User: What surface of the target does this antibody Fv cover?

Target, a bacterial DUF3764 domain-containing protein: MMAFETSVFTFRISVPFEQWAAIFDSEDIRKMHDENGIQPLYRGVSEDDPMKVIVIHQAEAGVAKAFFEASREPIEAGGHIWDSTEITLWKAG

Starting antibody: VH: EVQLVQSGAEVKKPGSSVKVSCKASGYTFTLYFMHWVRQAPGQGLEWIGEIFPLFDYTKYNQKFKDRATLTVDKSTSTAYMELSSLRSEDTAVYYCARALKSLIPSGIAVWGQGTLVTVSS VL: DIQMTQSPSSVSASVGDRVTITCKASQSIDDKLAWYQQKPGKSPKLLIYKKYGRISGVPSRFSDSGSGTDFTLTISSLQPEDFATYFCQQAYSSPKTFGGGTKVEIK

The predicted pose of the binder on its target:
């Protein structure tokens, strides 16, 4: 079993955060995370930019980033502005 | 068990429209692309378009963009394909078909039984 | 649009023969190539998606090779139930075009 990796995504959205979050928090998206071995740890919105979002995932190394990169079209359709995405990867010490 | 059950055969006159339904079961309907593909008698397969039900996100073959409309009813897990301004060359079996994997581009794994649409004067 | 050129259009072969079907894309589609089997009066059946391999339940006599633009489906020892038409399809970009088909006839 590979070590778990924490991935931090920041990005801007093209819909209001309340709308984006309602989908992100939905049962369907929860099932999708489970099916793909991804645990969502946190999601929030910037205090300085109401259209900037943070999402923190935990999964086996490489899993969250690979899934994100493979799912571009549906993710963009949900309001994610692709080119605004910044990803950082972390290990628990 | 994953199933796609389509509406029955239709006979239409030129210039009219047809709406084919596709009732899905056995999987999370909103998270898989649904494709529509047709096959004229004795011919090959032609991709019409796809829809991602969660966001009503659609892509169409440009050949059909002005006449085809893909929709879903998430509450009944049913996909629809409507084709307007029908011509005799639209006579074909129309299939709905689900992608192999959720969200990710992949082959088309689960096919409906097909709906014959015959366009004749 | 990406054109998918499939050959041969038909082949007549005996049980036990090795059958090879080729599919050529008009531009690179990486590993996003699907193979389908269709029997008369039935819906197509996905056999192989190159990226993920043979679909569960598909006999091991079906295999694929190639990448980029040139792809091959091979039936290593043809069986009576393999009589069908075979199609390739690219899933790289829309429209997700199919090849013209190859009819395999068993003598």

Reply: It covers a helical patch where hydrophobic side chains are bordered by acidic ones, reaching it through the heavy-chain loops. The structures and outcomes here all come from computed predictions, not measurements. Numbering runs sequentially along each chain rather than following an antibody scheme.

User: Heavy-chain Y57, in CDR-H2, lies against target E73 and A77. Is binding diminished in the variant with Y to N at position 57?

Reply: Yes, predicted binding is diminished, so tyrosine stays. N57 touches only A77. Heavy-chain K59 gains a salt bridge to E73, while heavy-chain L103 loses target S71. Asparagine probably cannot cover the surface the ring does.

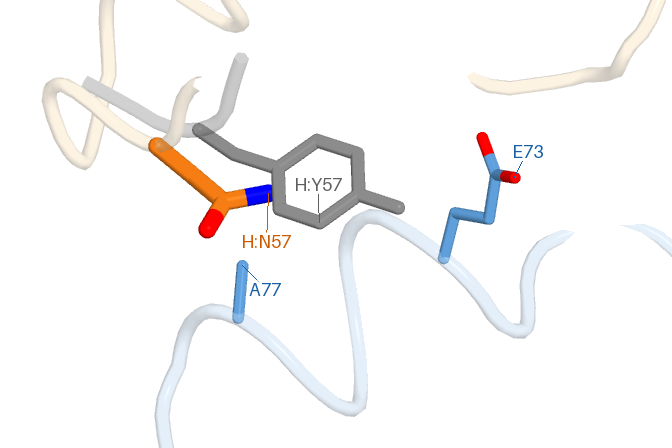
Heavy-chain Y to N at position 57 beside target E73 and A77, with the old side chain gray, the new one orange and target residues blue. Dashes in these pictures mark polar contacts in a single prediction; the text follows the consensus of the predictions, so the two can differ.

User: Heavy-chain I104, in CDR-H3, touches target F67 and A70. Does I to W at position 104 render the antibody less effective at binding?

Reply: Yes, far less effective in the prediction, so it is dropped. No reliable binding arrangement emerges. The indole may be the wrong shape for this spot.

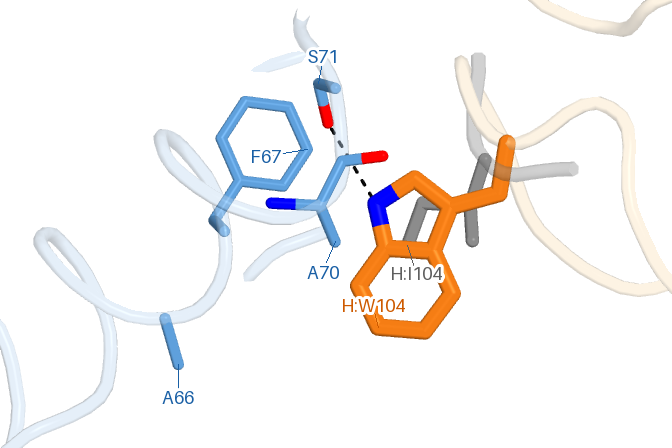
Heavy-chain I to W at position 104, with target A66, F67, A70 and S71.

User: Heavy-chain L31, in CDR-H1, rests on target D28 and M32. What does L to Y at position 31 do to affinity?

Reply: It sharply reduces predicted affinity, and the starting design stands. The antibody can no longer be placed with confidence; perhaps a large ring crowds the target helix.

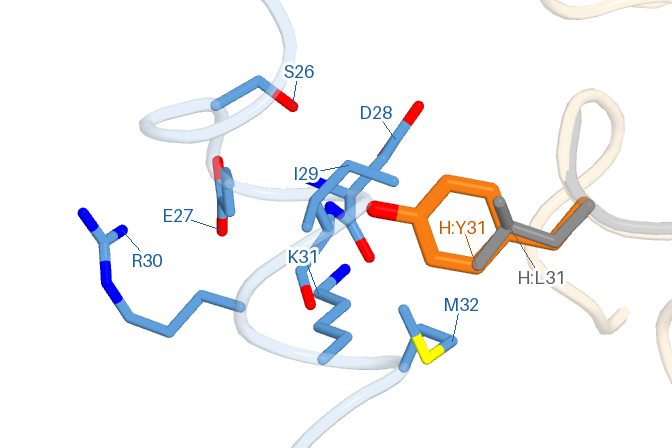
Heavy-chain L to Y at position 31, laid onto the earlier design's pose near target D28, K31 and M32.

User: Heavy-chain F33, in CDR-H1, meets target P74. How is the thermodynamic favourability of binding affected by F to Q at position 33?

Reply: It is predicted to go down greatly, so F33 stays. The bound geometry becomes uncertain. Aromatic rings stack well against proline, and flexible, polar glutamine is probably a poor substitute.

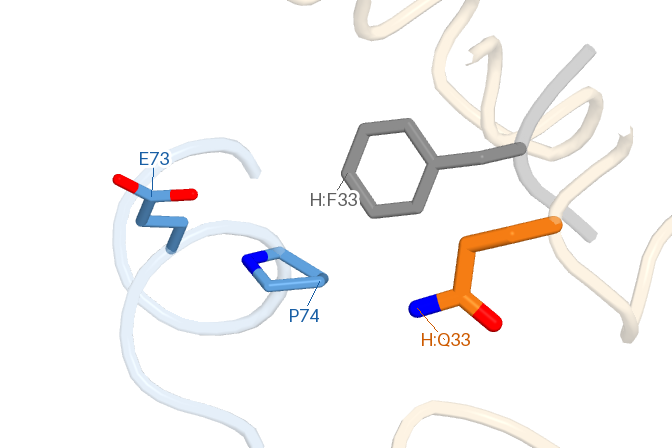
Heavy-chain F to Q at position 33, with target E73 and P74.

User: Back at heavy-chain I104, against target F67 and A70, is I to M at position 104 likely to make the antibody stickier?

Reply: No, it is predicted to be far less sticky and is discarded. Again there is no trustworthy pose. Since methionine and tryptophan both fail, isoleucine's compact, branched shape may matter beyond its hydrophobicity.

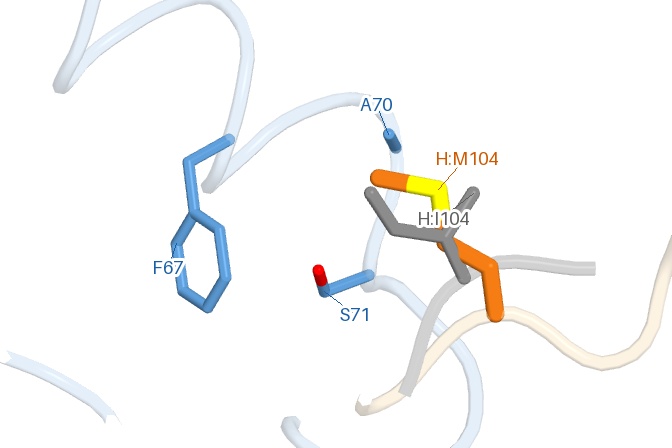
Heavy-chain I to M at position 104, with target F67, A70 and S71.

User: Heavy-chain L103, in CDR-H3, contacts target M32, F67, S71 and P74. Should L to W at position 103 go into the affinity-maturation round?

Reply: Yes; it boosts predicted binding and gives the best design so far. W103 keeps those contacts, adds target I29 and I75, and hydrogen-bonds to S71. The indole seems to fill a hydrophobic hollow more completely. Elsewhere, heavy-chain P105 meets target E73, and heavy-chain T28 leaves target D28.

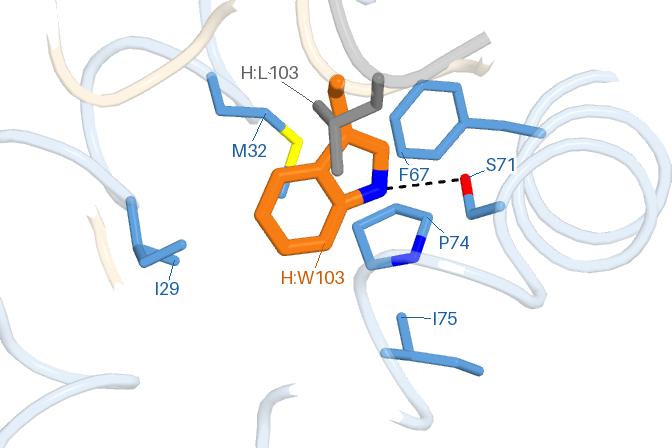
Heavy-chain L to W at position 103, with target I29, M32, F67, S71, P74 and I75.

User: Light-chain I55, in CDR-L2, has no consistent target contact. Is binding diminished with I to P at position 55?

Reply: No, predicted binding is about the same, and the mutation is not kept. Proline also stays off the target. Heavy-chain contacts shift: Y32 and S102 gain hydrogen bonds to target E35 and N36, for example, while W103 loses its own to target S71. These changes may offset each other.

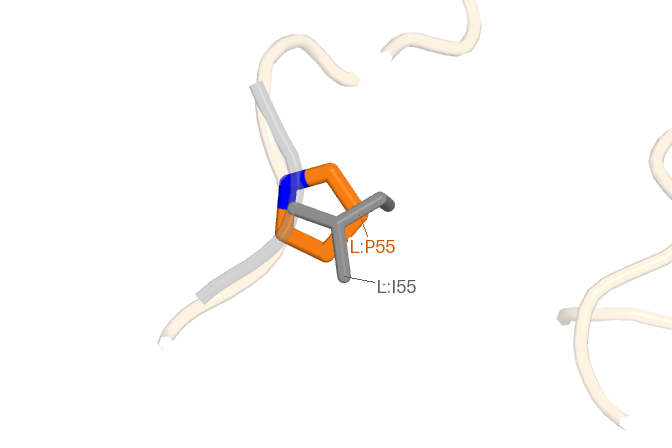
Light-chain I to P at position 55, with the old binder laid onto the new pose and no target residue close enough to draw.

User: Light-chain Y52, in CDR-L2, also lacks a regular target partner. Does Y to D at position 52 make binding less effective?

Reply: No; it is predicted to be about equally effective, so tyrosine remains. D52 does not engage the target either. Light-chain K96 gains a salt bridge to target E73, without evident benefit.

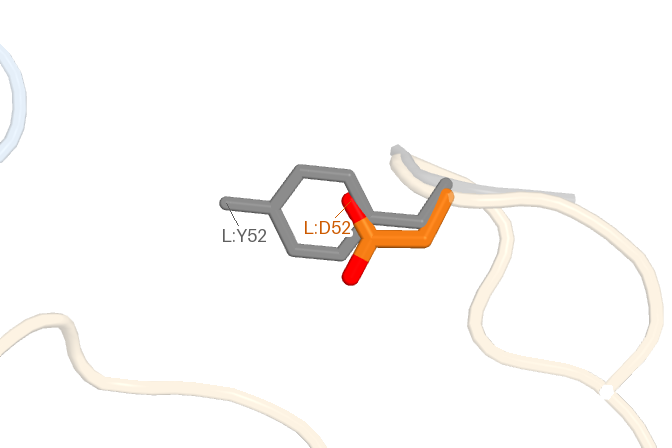
Light-chain Y to D at position 52, with no target residue nearby.

User: In CDR-H3, heavy-chain P105 touches target E73 and P74, while heavy-chain S106 has no lasting contact, nor does light-chain K32 in CDR-L1. What happens to affinity on combining heavy-chain P to S at position 105, heavy-chain S to E at position 106 and light-chain K to Y at position 32?

Reply: Predicted affinity rises, and all three join the best design so far. None of the new residues holds a target contact. Heavy-chain F55 gains target P74 and heavy-chain K59 forms a salt bridge with target E73, though heavy-chain W103 loses its hydrogen bond. The loops may settle differently, but no single mutation can be credited.

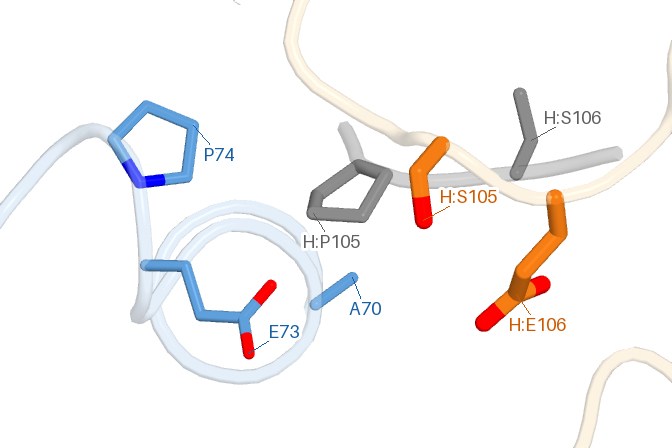
Heavy-chain P to S at position 105 and S to E at position 106, with target A70, E73 and P74.

User: Light-chain A91, in CDR-L3, makes no persistent target contact. How does A to D at position 91 affect the favourability of binding?

Reply: Computed favourability goes down, so alanine stays. D91 makes none either, and the contacts do not explain the loss.

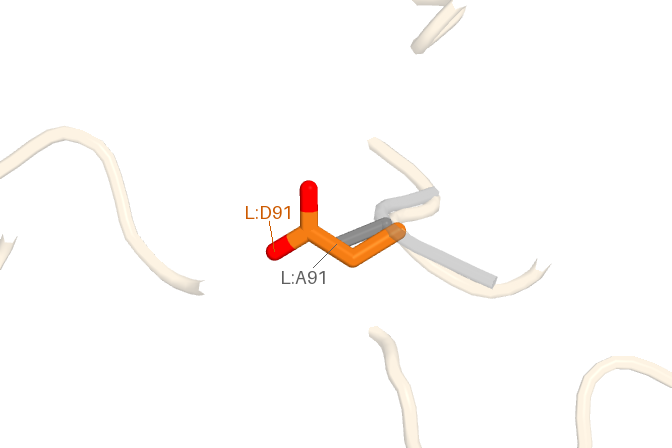
Light-chain A to D at position 91, with no target residue within drawing range.

User: Heavy-chain E50, in CDR-H2, sits near the like-charged target E73. Is E to D at position 50 likely to make the antibody stickier?

Reply: No, predicted stickiness is essentially unchanged, and E50 is retained. The shorter aspartate withdraws from E73, and heavy-chain K59 now also nestles against that target residue. The repulsion apparently costs little.

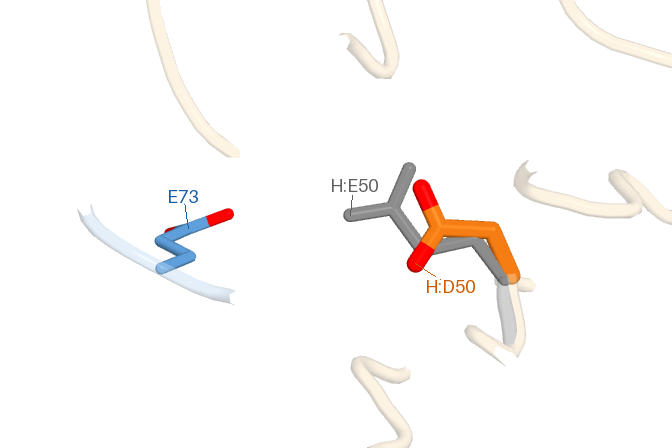
Heavy-chain E to D at position 50, with target E73.

User: Heavy-chain F52, in CDR-H2, leans on target P74. Should F to V at position 52 go into affinity maturation?

Reply: No; it undermines predicted binding. V52 loses the contact, probably because valine is too short to reach the proline.

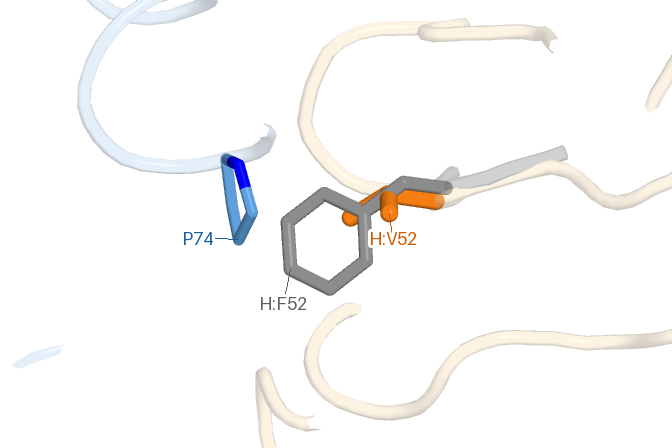
Heavy-chain F to V at position 52, with target P74.

User: Heavy-chain L31 still rests on target D28 and M32. Is binding diminished with L to S at position 31?

Reply: No; predicted binding is enhanced, making this the best design so far. S31 only grazes those residues, while heavy-chain T28 regains target D28. Given tyrosine's result, a small side chain plausibly lets the loop sit more comfortably against the helix.

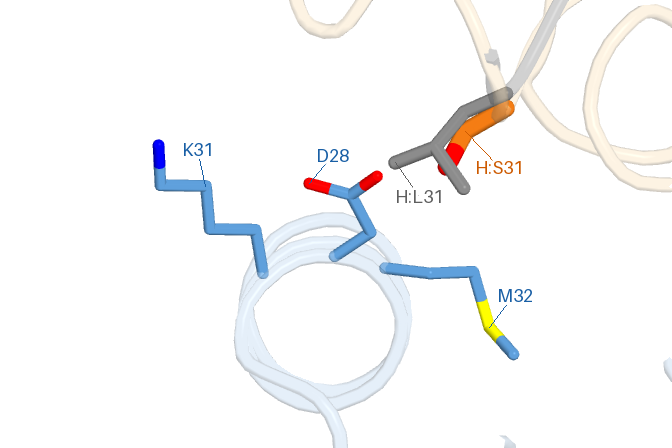
Heavy-chain L to S at position 31, with target D28, K31 and M32.

User: On the heavy chain, Y32 in CDR-H1 hydrogen-bonds to target E35, F52 touches target P74, and F55 in CDR-H2 covers target I23, P74, A77 and G78. Do Y to I at position 32, F to L at position 52 and F to M at position 55 together render the antibody less effective?

Reply: Yes, it is predicted to bind far less effectively, and none is kept. No dependable complex emerges. Removing these rings probably sacrifices both packing and a hydrogen bond, but the individual effects cannot be separated.

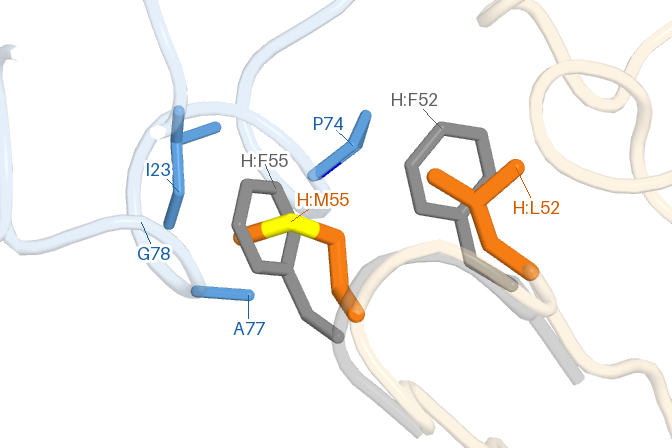
Heavy-chain F to M at position 55 and F to L at position 52, with target I23, P74, A77 and G78.

User: Heavy-chain S102, in CDR-H3, hydrogen-bonds to target N36; light-chain Y32 and Y52 have no stable target partners. What does heavy-chain S to P at position 102, with light-chain Y to F at positions 32 and 52, do to affinity?

Reply: It reduces predicted affinity, so the variant is set aside. P102 lies against target M32 and E35 but lacks the hydrogen bond, and neither phenylalanine engages the target. Losing serine's hydroxyl is a plausible cause, though this variant does not isolate it.

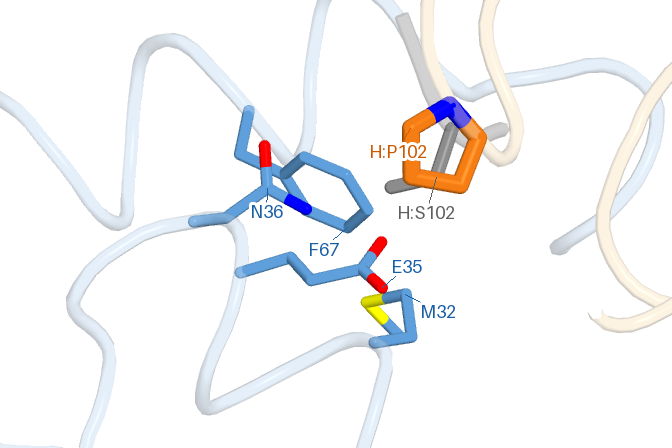
Heavy-chain S to P at position 102, with target M32, E35, N36 and F67.

User: Which design is best overall?

Reply: The one carrying heavy-chain S31, W103, S105 and E106 with light-chain Y32, which is predicted to bind far better than the starting antibody.

Its sequence: VH: EVQLVQSGAEVKKPGSSVKVSCKASGYTFTSYFMHWVRQAPGQGLEWIGEIFPLFDYTKYNQKFKDRATLTVDKSTSTAYMELSSLRSEDTAVYYCARALKSWISEGIAVWGQGTLVTVSS VL: DIQMTQSPSSVSASVGDRVTITCKASQSIDDYLAWYQQKPGKSPKLLIYKKYGRISGVPSRFSDSGSGTDFTLTISSLQPEDFATYFCQQAYSSPKTFGGGTKVEIK

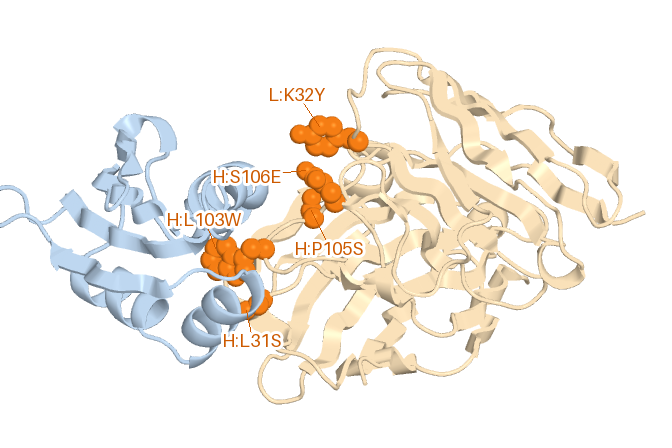
The whole final complex, with the target pale blue, the binder pale orange and side chains that differ from the start as orange spheres.

User: What does this target want from a binder?

Reply: The predictions favor a large aromatic, tryptophan, at heavy-chain 103, among target I29, M32, F67 and I75, with a compact isoleucine at heavy-chain 104 against target A70. They also favor the rings of heavy-chain F33, F52, F55 and Y57 around target P74 and A77, and a small residue at heavy-chain 31.

Polar partners line the modelled rim: heavy-chain T30, Y32 and S102 hydrogen-bond to target D28, E35 and N36 respectively, and heavy-chain K59 pairs with target E73. Heavy-chain S105 and E106 and light-chain Y32 are supported only as a set.

The predictions argue against trading the interface rings for smaller or more flexible side chains, and against tyrosine at heavy-chain 31, tryptophan or methionine at heavy-chain 104, and aspartate at light-chain 91.